# Designing a minibinder against a ketoacyl reductase

The target is a ketoacyl reductase from Eubacteriales: MYALVTGASAGIGMEMAKYLGTLGYDLILSARSENRLEQTRRVILGRYPDRSVHLMPADLSRREECFRLYRDASALAGDDGISFVANNAGMGVYGLFLETDLEKELDLIDLNVTSVHILSKLFLRDMVKKGRGVLLNVGSCAGFMAGPTFSSYYASKNYVVRLTEAIHEELRRAGSPVKVSCLCPGPTDTAFNRNSGVAVSGKQISAVQAAKEGVDGALRGKMIVIPGRKMPIIVTASRLMGEHLSTRINYLLQVKKAGPS

The starting binder has 86 residues: MSADELIDRLLELIAELIEKIQNGDDDDEEIKEDFREILELIKELRDRGGGSWGRPIVRFVRFFAQIFGFDFDDDFFDDFEEFVRN

In silico complex, binder last:
């Protein structure tokens, strides 16, 4: 059975690929850098030499590469199809909305929103037709709130969370055995945070734990998976405060994360 | 202190509390004292006509108290009853 993981060269994506390998999946790994994907492949094959691990480098900020990834992954899997899809590729842009680069914001929308939308649609059609499959979209706790100073990122993760919630309910009502979940991690120390200009402070949930909880929750058919014990409580409390207060508080939290990194 | 200054201070305290909880640095008594300070500022804000800010924050505190099992006296929230009613 094949699992496809996007953003598989680092962070939660890499750890999900490794964890799926322990569960017996053969793997299709996608990210921009073939060299970094090769490192993930070597780790998996070093522990599980009987796995098939295929690399499909792609820049998913470009729509044609999303369609190509779908076609190439589907062709590789053949009639059995892809059994597990993890949409994890993403990026962030930190700064005041009027000061950040418009072209980077459009790239963010293409990667965080459009690629997830395309791949979710195409793979879910196949899974529903086959009567089996798991789709895991990687959102964020940011997907439940507005984030001043990180506005495009927060908005994109809201899109992913809401889209996934809606699809989950539609499939449940249709009686489909296809499982659709959104993994919503809180702060983690990853290259993503460093590349976004966000300073990581305090104790964070590890990418290993987030990946394990996300995959396990998706296999159980949970709608939303928030890794760790404290983050689900914080998210719920923020929602009880309403959009006005939570947005103002998020500004205060985010402005502290502005760092040189 | 003006109502605007009270609101700003209140939001700073809540942000600091959220950070402490996310970081895992706090013990239960420190969190309880932070909640007490937040509620005292809500009471002062109410006296200045800023009561609309109080309801969601008191619900936040009660939710955390329930989930973490904080031992508040039975009457701890009596002064804030108007904020916990719908």
């Amino acid at each position: 059975m094949y699992a496809l993981v996007t953003g598989a060269s680092a962070g939660i994506g890499m750890e999900m690929a490794k964890y799926l390998g322990t569960l017996g999946y053969d793997l299709i790994l996608s990210a921009r850098s073939e060299n970094r994907l090769e490192q993930t492949r070597r780790v998996i094959l070093g522990r599980y030499p009987d796995r098939s691990v295929h690399l499909m480098p792609a820049d998913l900020s470009r729509r044609e590469e999303c369609f190509r990834l779908y076609r190439d992954a589907s062709a590789l899997a053949g009639d059995d199809g892809i059994s597990f899809v993890a949409n994890n590729a993403g990026m962030g842009v930190y700064g005041l909305f009027l000061e950040t680069d418009l072209e980077k914001e459009l790239d963010l929308i293409d990667l965080n929103v459009t690629s997830v939308h395309i791949l979710s649609k195409l793979f879910l059609r196949d899974m529903v037709k086959k009567g089996r499959g798991v789709l895991l979209n990687v959102g964020s706790c940011a997907g439940f709130m507005a984030g001043p100073t990180f506005s495009s990122y927060y908005a994109s993760k809201n899109y992913v969370v809401r889209l996934t919630e809606a699809i989950h309910e539609e499939l449940r009502r249709a009686g489909s055995p296809v499982k659709v979940s959104c993994l919503c991690p809180g702060p983690t120390d990853t290259a993503f945070n460093r590349n976004s200009g966000v300073a990581v402070s305090g104790k964070q949930i590890s990418a290993v734990q987030a990946a394990k909880e996300g995959v396990d929750g998706a296999l159980r058919g949970k709608m939303i998976v928030i890794p760790g014990r404290k983050m689900p409580i914080i998210v719920t409390a923020s929602r009880l405060m309403g959009e006005h207060l939570s947005t103002r508080i998020n500004y205060l939290l985010q402005v502290k994360k502005a760092g040189p990194s | 202190m003006s109502a605007d200054e009270l609101i700003d201070r209140l939001l700073e305290l809540i942000a600091e509390l959220i950070e402490k909880i996310q970081n895992g640095d706090d013990d239960d008594e420190e969190i309880k004292e932070d909640f007490r300070e937040i509620l005292e500022l809500i009471k002062e804000l109410r006296d200045r006509g800023g009561g609309s800010w109080g309801r969601p924050i008191v619900r936040f505190v009660r939710f955390f108290a329930q989930i973490f099992g904080f031992d508040f006296d039975d009457d701890f929230f009596d002064d804030f009853e108007e904020f916990v009613r719908n």

The site is a largely helical stretch near the target's C-terminus. It offers a hydrophobic surface, including I233, I234, A237, M241, L245, I249, L252 and L253, bordered by the positively charged K230, R248 and K256. The binder meets it with helices 1 and 3.

All structures and binding effects here, however plausible, are computed rather than measured. Each mutant is made from, and compared with, the best design so far, called the parent.

## E12V

Binding-wise, the E12V variant is predicted to be essentially unchanged. E12, on binder helix 1, only grazes target L252, and valine does the same. A hydrophobic side chain seems to add little when it makes so little contact. The parent stays.

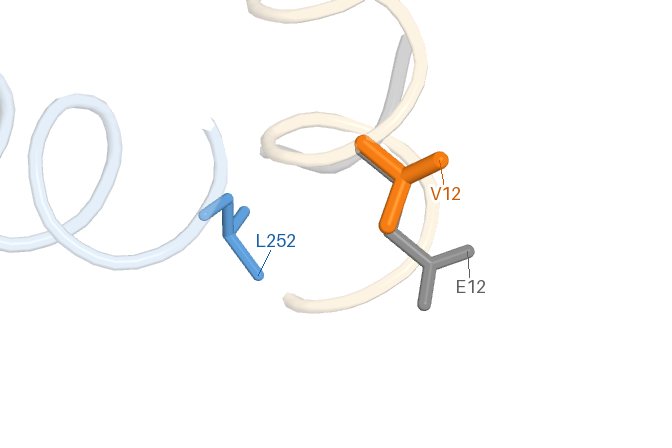
E12V beside target L252, with the old side chain in gray, the new one in orange and target residues in blue. Only one of the repeated predictions is pictured each time, with dashes for its possible hydrogen bonds; the text counts only contacts that most of the models share.

## E19R/I57R/F63Y

There is reason to expect that E19R/I57R/F63Y makes binding weaker. In the parent, E19 on helix 1 forms a salt bridge with target K256. On helix 3, I57 rests on target L245, and F63 covers I233, T236, A237 and L240.

The mutant cannot be placed reliably on the target, so there are no new contacts to read. Reversing a charge or putting arginine against leucine could each be costly, but this mutant cannot separate the three changes. It is dropped.

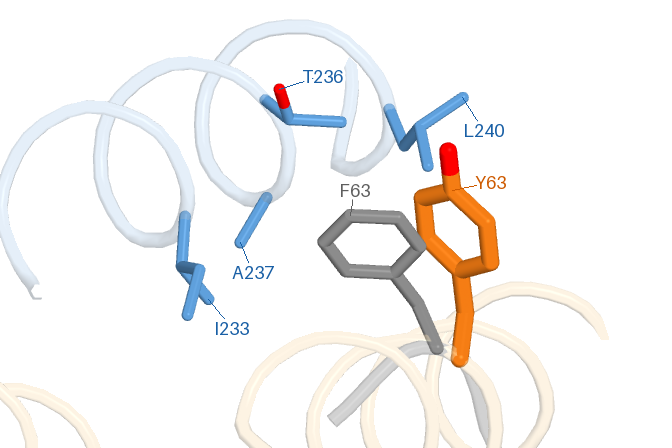
F63Y with target I233, T236, A237 and L240.

## E16R/E19R/R59K

Here's the takeaway for E16R/E19R/R59K: predicted binding holds steady. On helix 1, R16 gives up the glutamate's faint contact with target K256. R19 loses the salt bridge to K256, but lies against L253 and hydrogen-bonds to the backbone of L252 and L253. On helix 3, K59 brushes target L240 as arginine did.

Elsewhere, binder I18 picks up target L253, while binder N23 leaves G202. Gains and losses may cancel, and the parent is retained.

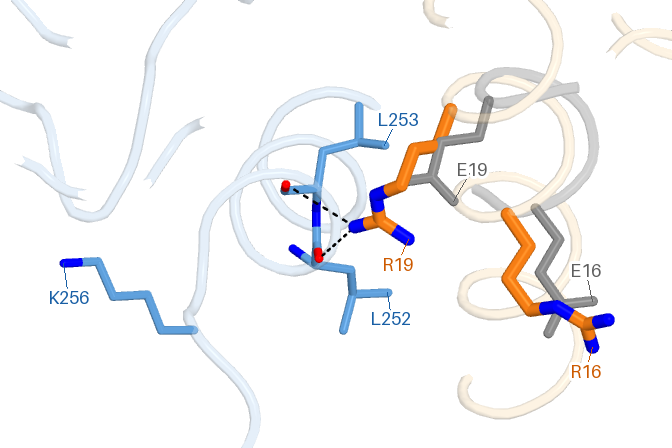
E19R and E16R near target L252, L253 and K256.

## A15Y

Judged against the parent, A15Y confers diminished predicted binding. A15 sits on helix 1, its methyl group against target L252 and L253. With tyrosine, no dependable binding arrangement emerges. The likely reason is size: where helices approach this closely, a large ring can hold them apart. Alanine stays.

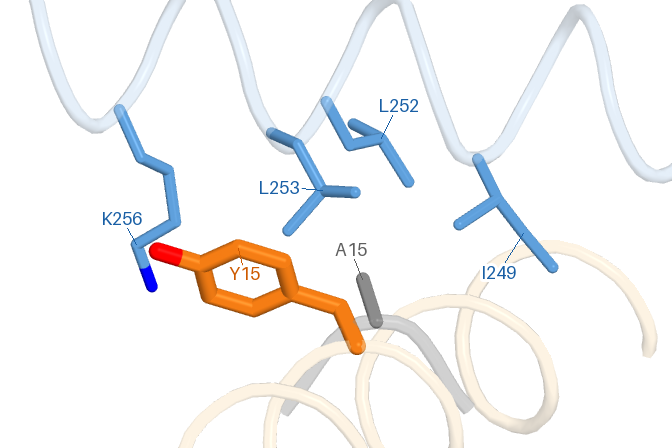
A15Y among target I249, L252, L253 and K256.

## I7V

The I7V mutant should bind the target about as well as the parent. Both side chains, early in helix 1, hardly reach target R248, so removing one carbon plausibly matters little. The salt bridge from binder E19 to target K256 also disappears, which suggests that it is dispensable. The change is not kept.

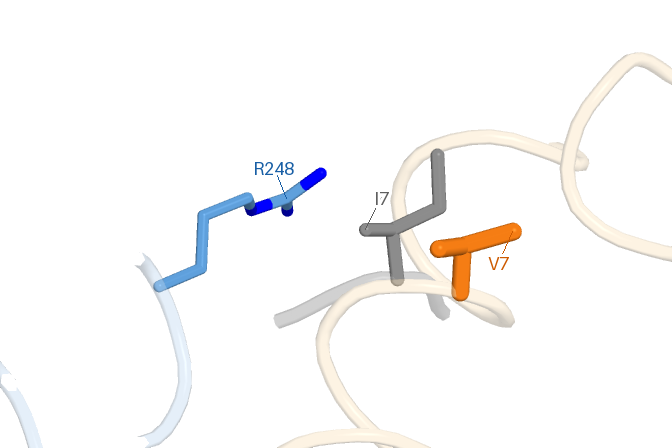
I7V near target R248.

## E16D/I67K

In the model, the E16D/I67K variant has improved binding. On helix 1, E16 only skims target K256, whereas the shorter D16 forms a salt bridge with it. On helix 3, K67 keeps the isoleucine's contact with target I233, presumably through the hydrocarbon part of its side chain. Binder I18 also settles against target L253.

The salt bridge is an attractive explanation, but neither change is tested alone. The pair becomes the new parent.

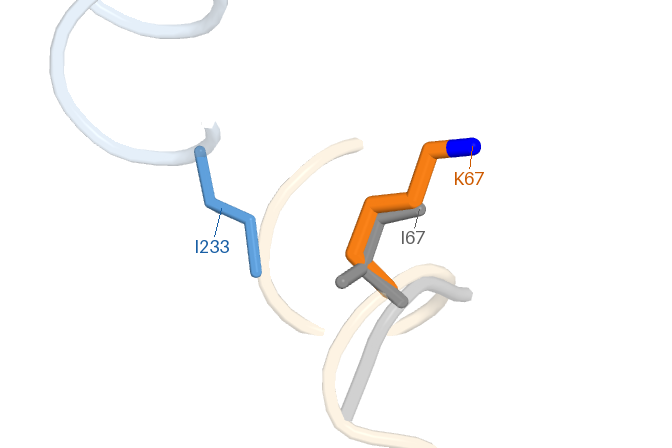
I67K against target I233.

## W53D

We can expect W53D to make binding neither stronger nor weaker. In the parent, W53 on helix 3 leans on target L245, which aspartate scarcely reaches. Losing so large a ring without a clear penalty suggests that this contact is peripheral. With nothing gained, tryptophan remains.

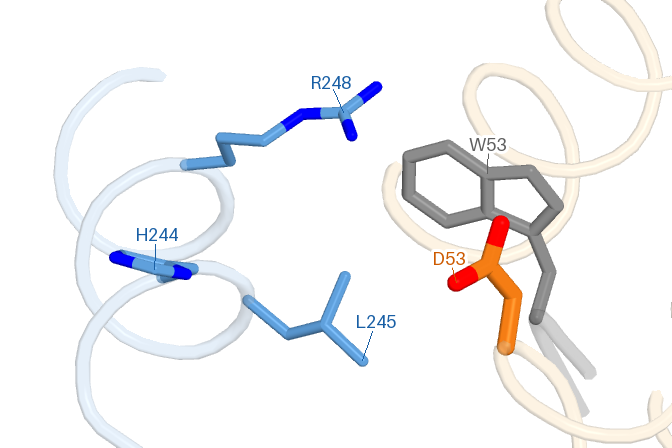
W53D near target H244, L245 and R248.

## E12S/I18R/F63T

The takeaway for E12S/I18R/F63T is that predicted binding deteriorates. In the parent, E12 and I18 on helix 1 contact target L252 and L253 respectively, while F63 on helix 3 spans I233, T236, A237 and L240. The mutant yields no trustworthy complex.

I18R brings a charge to a hydrophobic contact, and F63T replaces a broad ring with a small polar group. Either could hurt, and E12S cannot be excluded. None is carried forward.

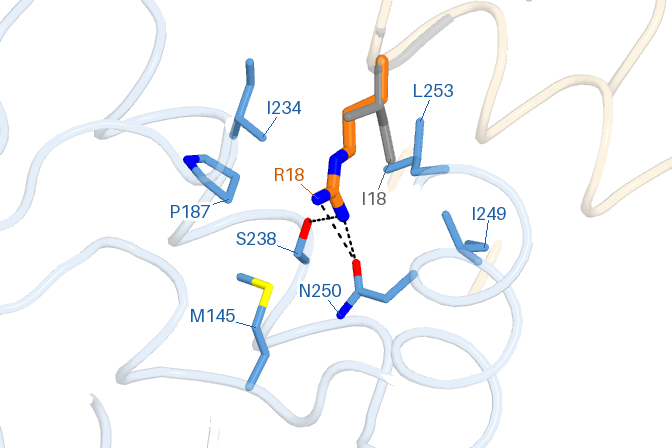
I18R amid target residues including P187, I234, I249 and L253.

## F63V

Set against the parent, F63V confers no clear change in predicted binding. Valine keeps target A237 and L240 but no longer reaches I233 or T236. Apparently a smaller hydrophobic group can serve at this helix 3 position, so loss of the ring alone is unlikely to explain E12S/I18R/F63T. The parent stands.

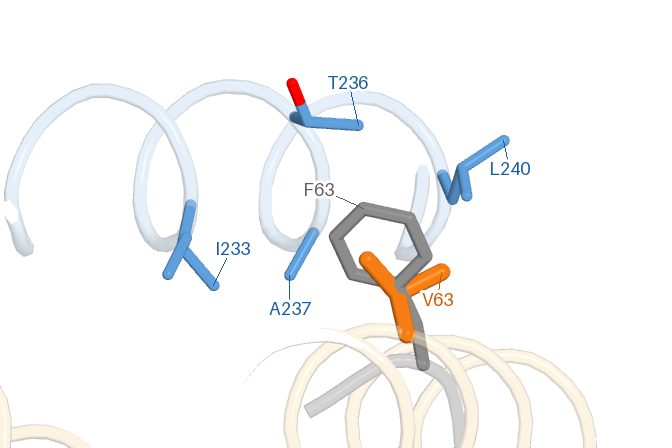
F63V facing target I233, T236, A237 and L240.

## F63Y

The F63Y mutant is expected to bind more tightly than the parent. Tyrosine covers the same target residues as phenylalanine: I233, T236, A237 and L240. Its hydroxyl makes no evident hydrogen bond, and binder E12 and Q22 lose their packing against target L252 and M231, so the contacts do not explain the gain. F63Y joins the parent.

Think back to E19R/I57R/F63Y. Tyrosine helps here, and E19R is tolerated in another combination, which leaves I57R as the main suspect, although the backgrounds differ.

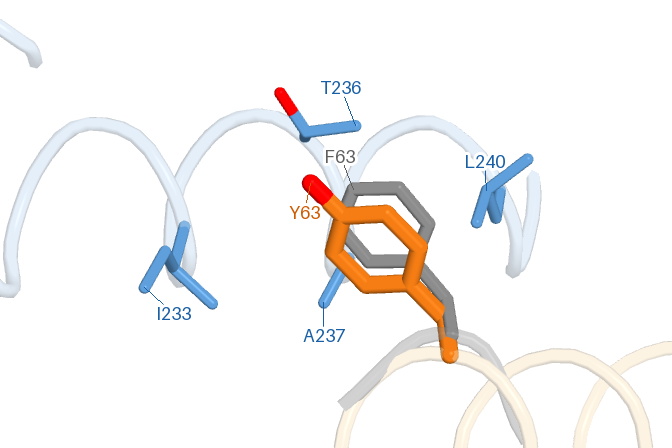
F63Y over target I233, T236, A237 and L240.

## I7V/A15S

Binding-wise, the I7V/A15S variant is modelled as unchanged. V7 again has only marginal contact with target R248. S15 preserves the alanine's contacts with target L252 and L253 and adds a hydrogen bond to K256.

Unlike tyrosine, serine is small enough to be consistent with a tight fit. Its hydrogen bond may merely repay the cost of taking a hydroxyl out of water. Neither change is adopted.

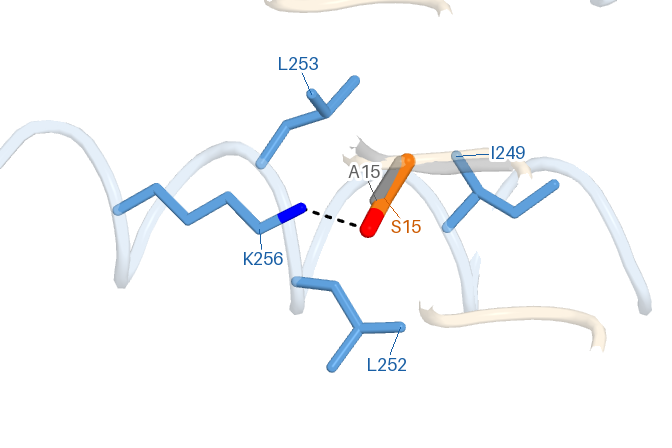
A15S among target I249, L252, L253 and K256.

## F64W

There is reason to expect that F64W weakens binding. F64, on helix 3, lies against target I233, I234 and A237. Tryptophan keeps the latter two and loses I233. The larger double ring may fit poorly between the helices, and it is set aside.

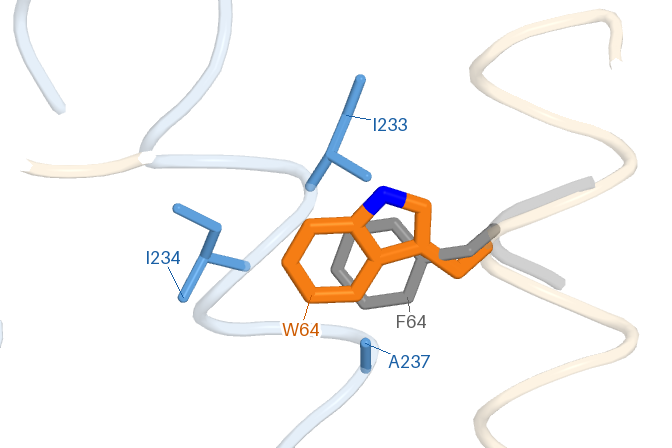
F64W beside target I233, I234 and A237.

## F64I

Here's the takeaway for F64I: predicted binding improves. Of the phenylalanine's target partners, isoleucine keeps only A237, while binder Q22 regains target M231.

Both this mutant and F64W lose I233, so that loss cannot explain their opposite outcomes. Size offers a better inference: isoleucine outperforms phenylalanine, which outperforms tryptophan, perhaps because a compact side chain lets the surrounding interface settle. F64I is carried forward.

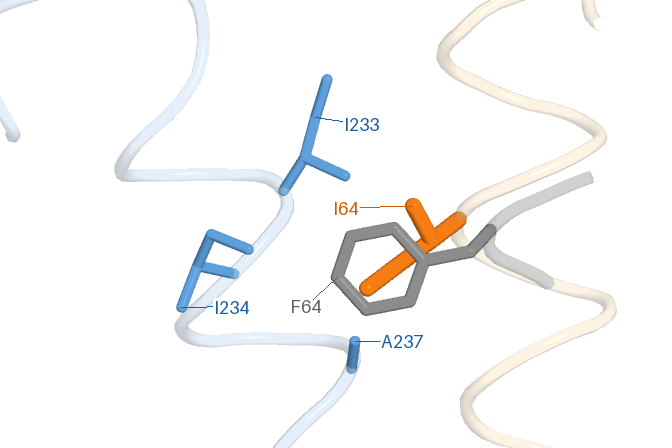
F64I beside target I233, I234 and A237.

## D8E/E12N/E19L

Judged against the parent, D8E/E12N/E19L confers improved binding in the model. All three changes lie on helix 1. E8 preserves the salt bridge to target R248. N12 turns a glancing contact with L252 into packing and hydrogen-bonds to K256. L19 trades the salt bridge with K256 for packing against K257, whose long side chain offers some nonpolar surface.

Binder A15 and D16 also close in on target K256, while I14 loses M241. Helix 1 may sit more snugly around the lysine, though no single change can take the credit. All three enter the parent.

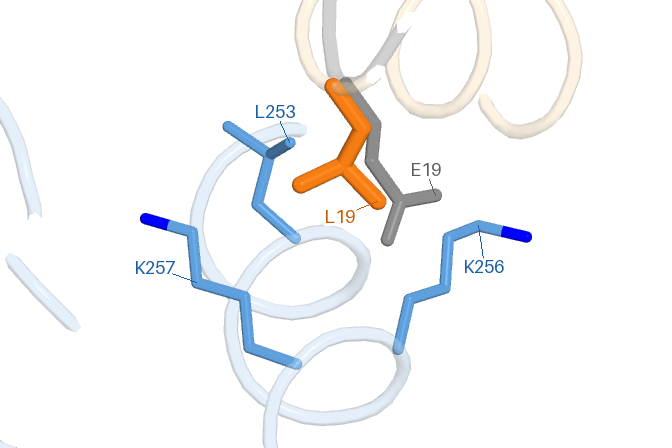
E19L near target L253, K256 and K257.

## L11F

The L11F mutant should bind much as the parent does. On helix 1, phenylalanine keeps the leucine's contacts with target R248 and I249 and adds L245. Binder W53 gains target H244, and R59 hydrogen-bonds to the backbone of L240, but N12 loses its packing with L252. The ring seems to be accommodated without net benefit, so leucine stays.

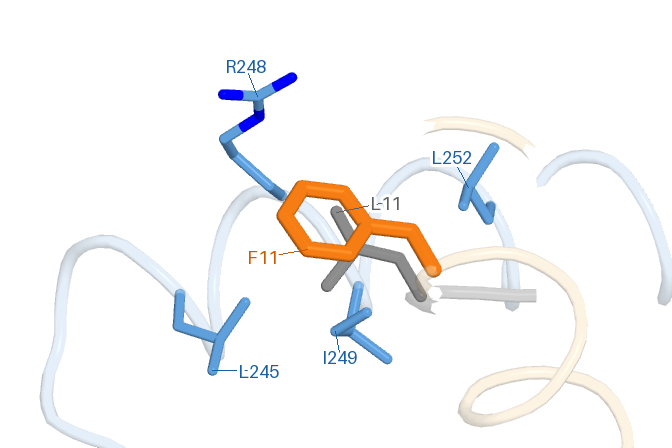
L11F among target L245, R248, I249 and L252.

## Q22E

For binding, the Q22E variant is predicted to be about unchanged. Q22, on helix 1, contacts target P187 and M231. Glutamate keeps P187, loses M231 and forms a salt bridge with K257, while binder loop residue D26 gains packing against target K230. An exposed salt bridge competes with water and may only offset the lost packing. The parent is kept.

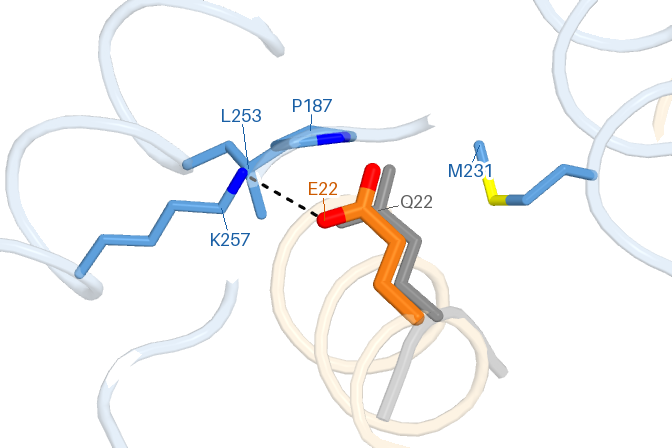
Q22E with target P187, M231, L253 and K257.

## The resulting design

The best design carries D8E/E12N/E16D/E19L/F63Y/F64I/I67K: MSADELIERLLNLIADLILKIQNGDDDDEEIKEDFREILELIKELRDRGGGSWGRPIVRFVRYIAQKFGFDFDDDFFDDFEEFVRN

It is predicted to bind far better than the starting design, with a confidently modelled interface.

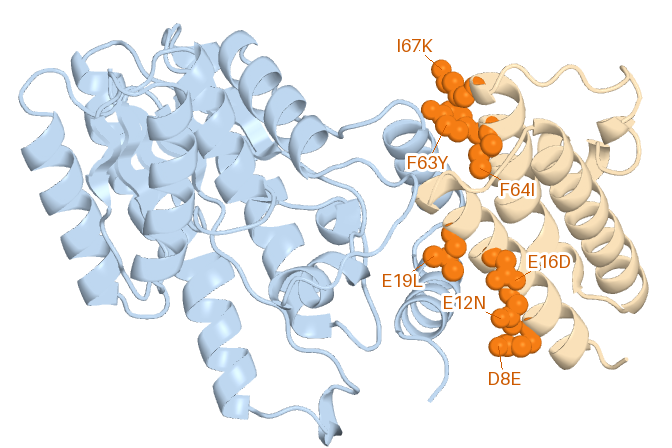
The final complex, with the target in pale blue, the binder in pale orange and side chains that differ from the start as orange spheres.

## What this target wants from a binder

The predictions favor two helices laying well-fitted hydrophobic side chains along the site. On helix 1, binder L11, I14, A15 and I18 cover target I249, L252 and L253, while I21 meets I234. Position 15 does best small, with alanine or serine, whereas position 11 accepts leucine or phenylalanine.

On helix 3, binder P56, I57 and F60 cover target L245, M241 and A237. Tyrosine is preferred at 63, and compact isoleucine at 64, where it contacts I234 and A237 in the final model. K67 and F68 flank target I233. W53 appears replaceable.

Around this core, the favored design answers the target's positive charges: binder E8 pairs with R248, D26 with K230, and D16 and N12 with K256, while L19 rests on K257. D26 is never varied, and the others arrive in groups, so their individual worth is uncertain.

The predictions argue against bulky rings at 15 and tryptophan at 64 and, more tentatively, against arginine at the hydrophobic positions 18 and 57. They reward fit more consistently than added contacts, since an extra hydrogen bond or salt bridge often leaves predicted binding where it was.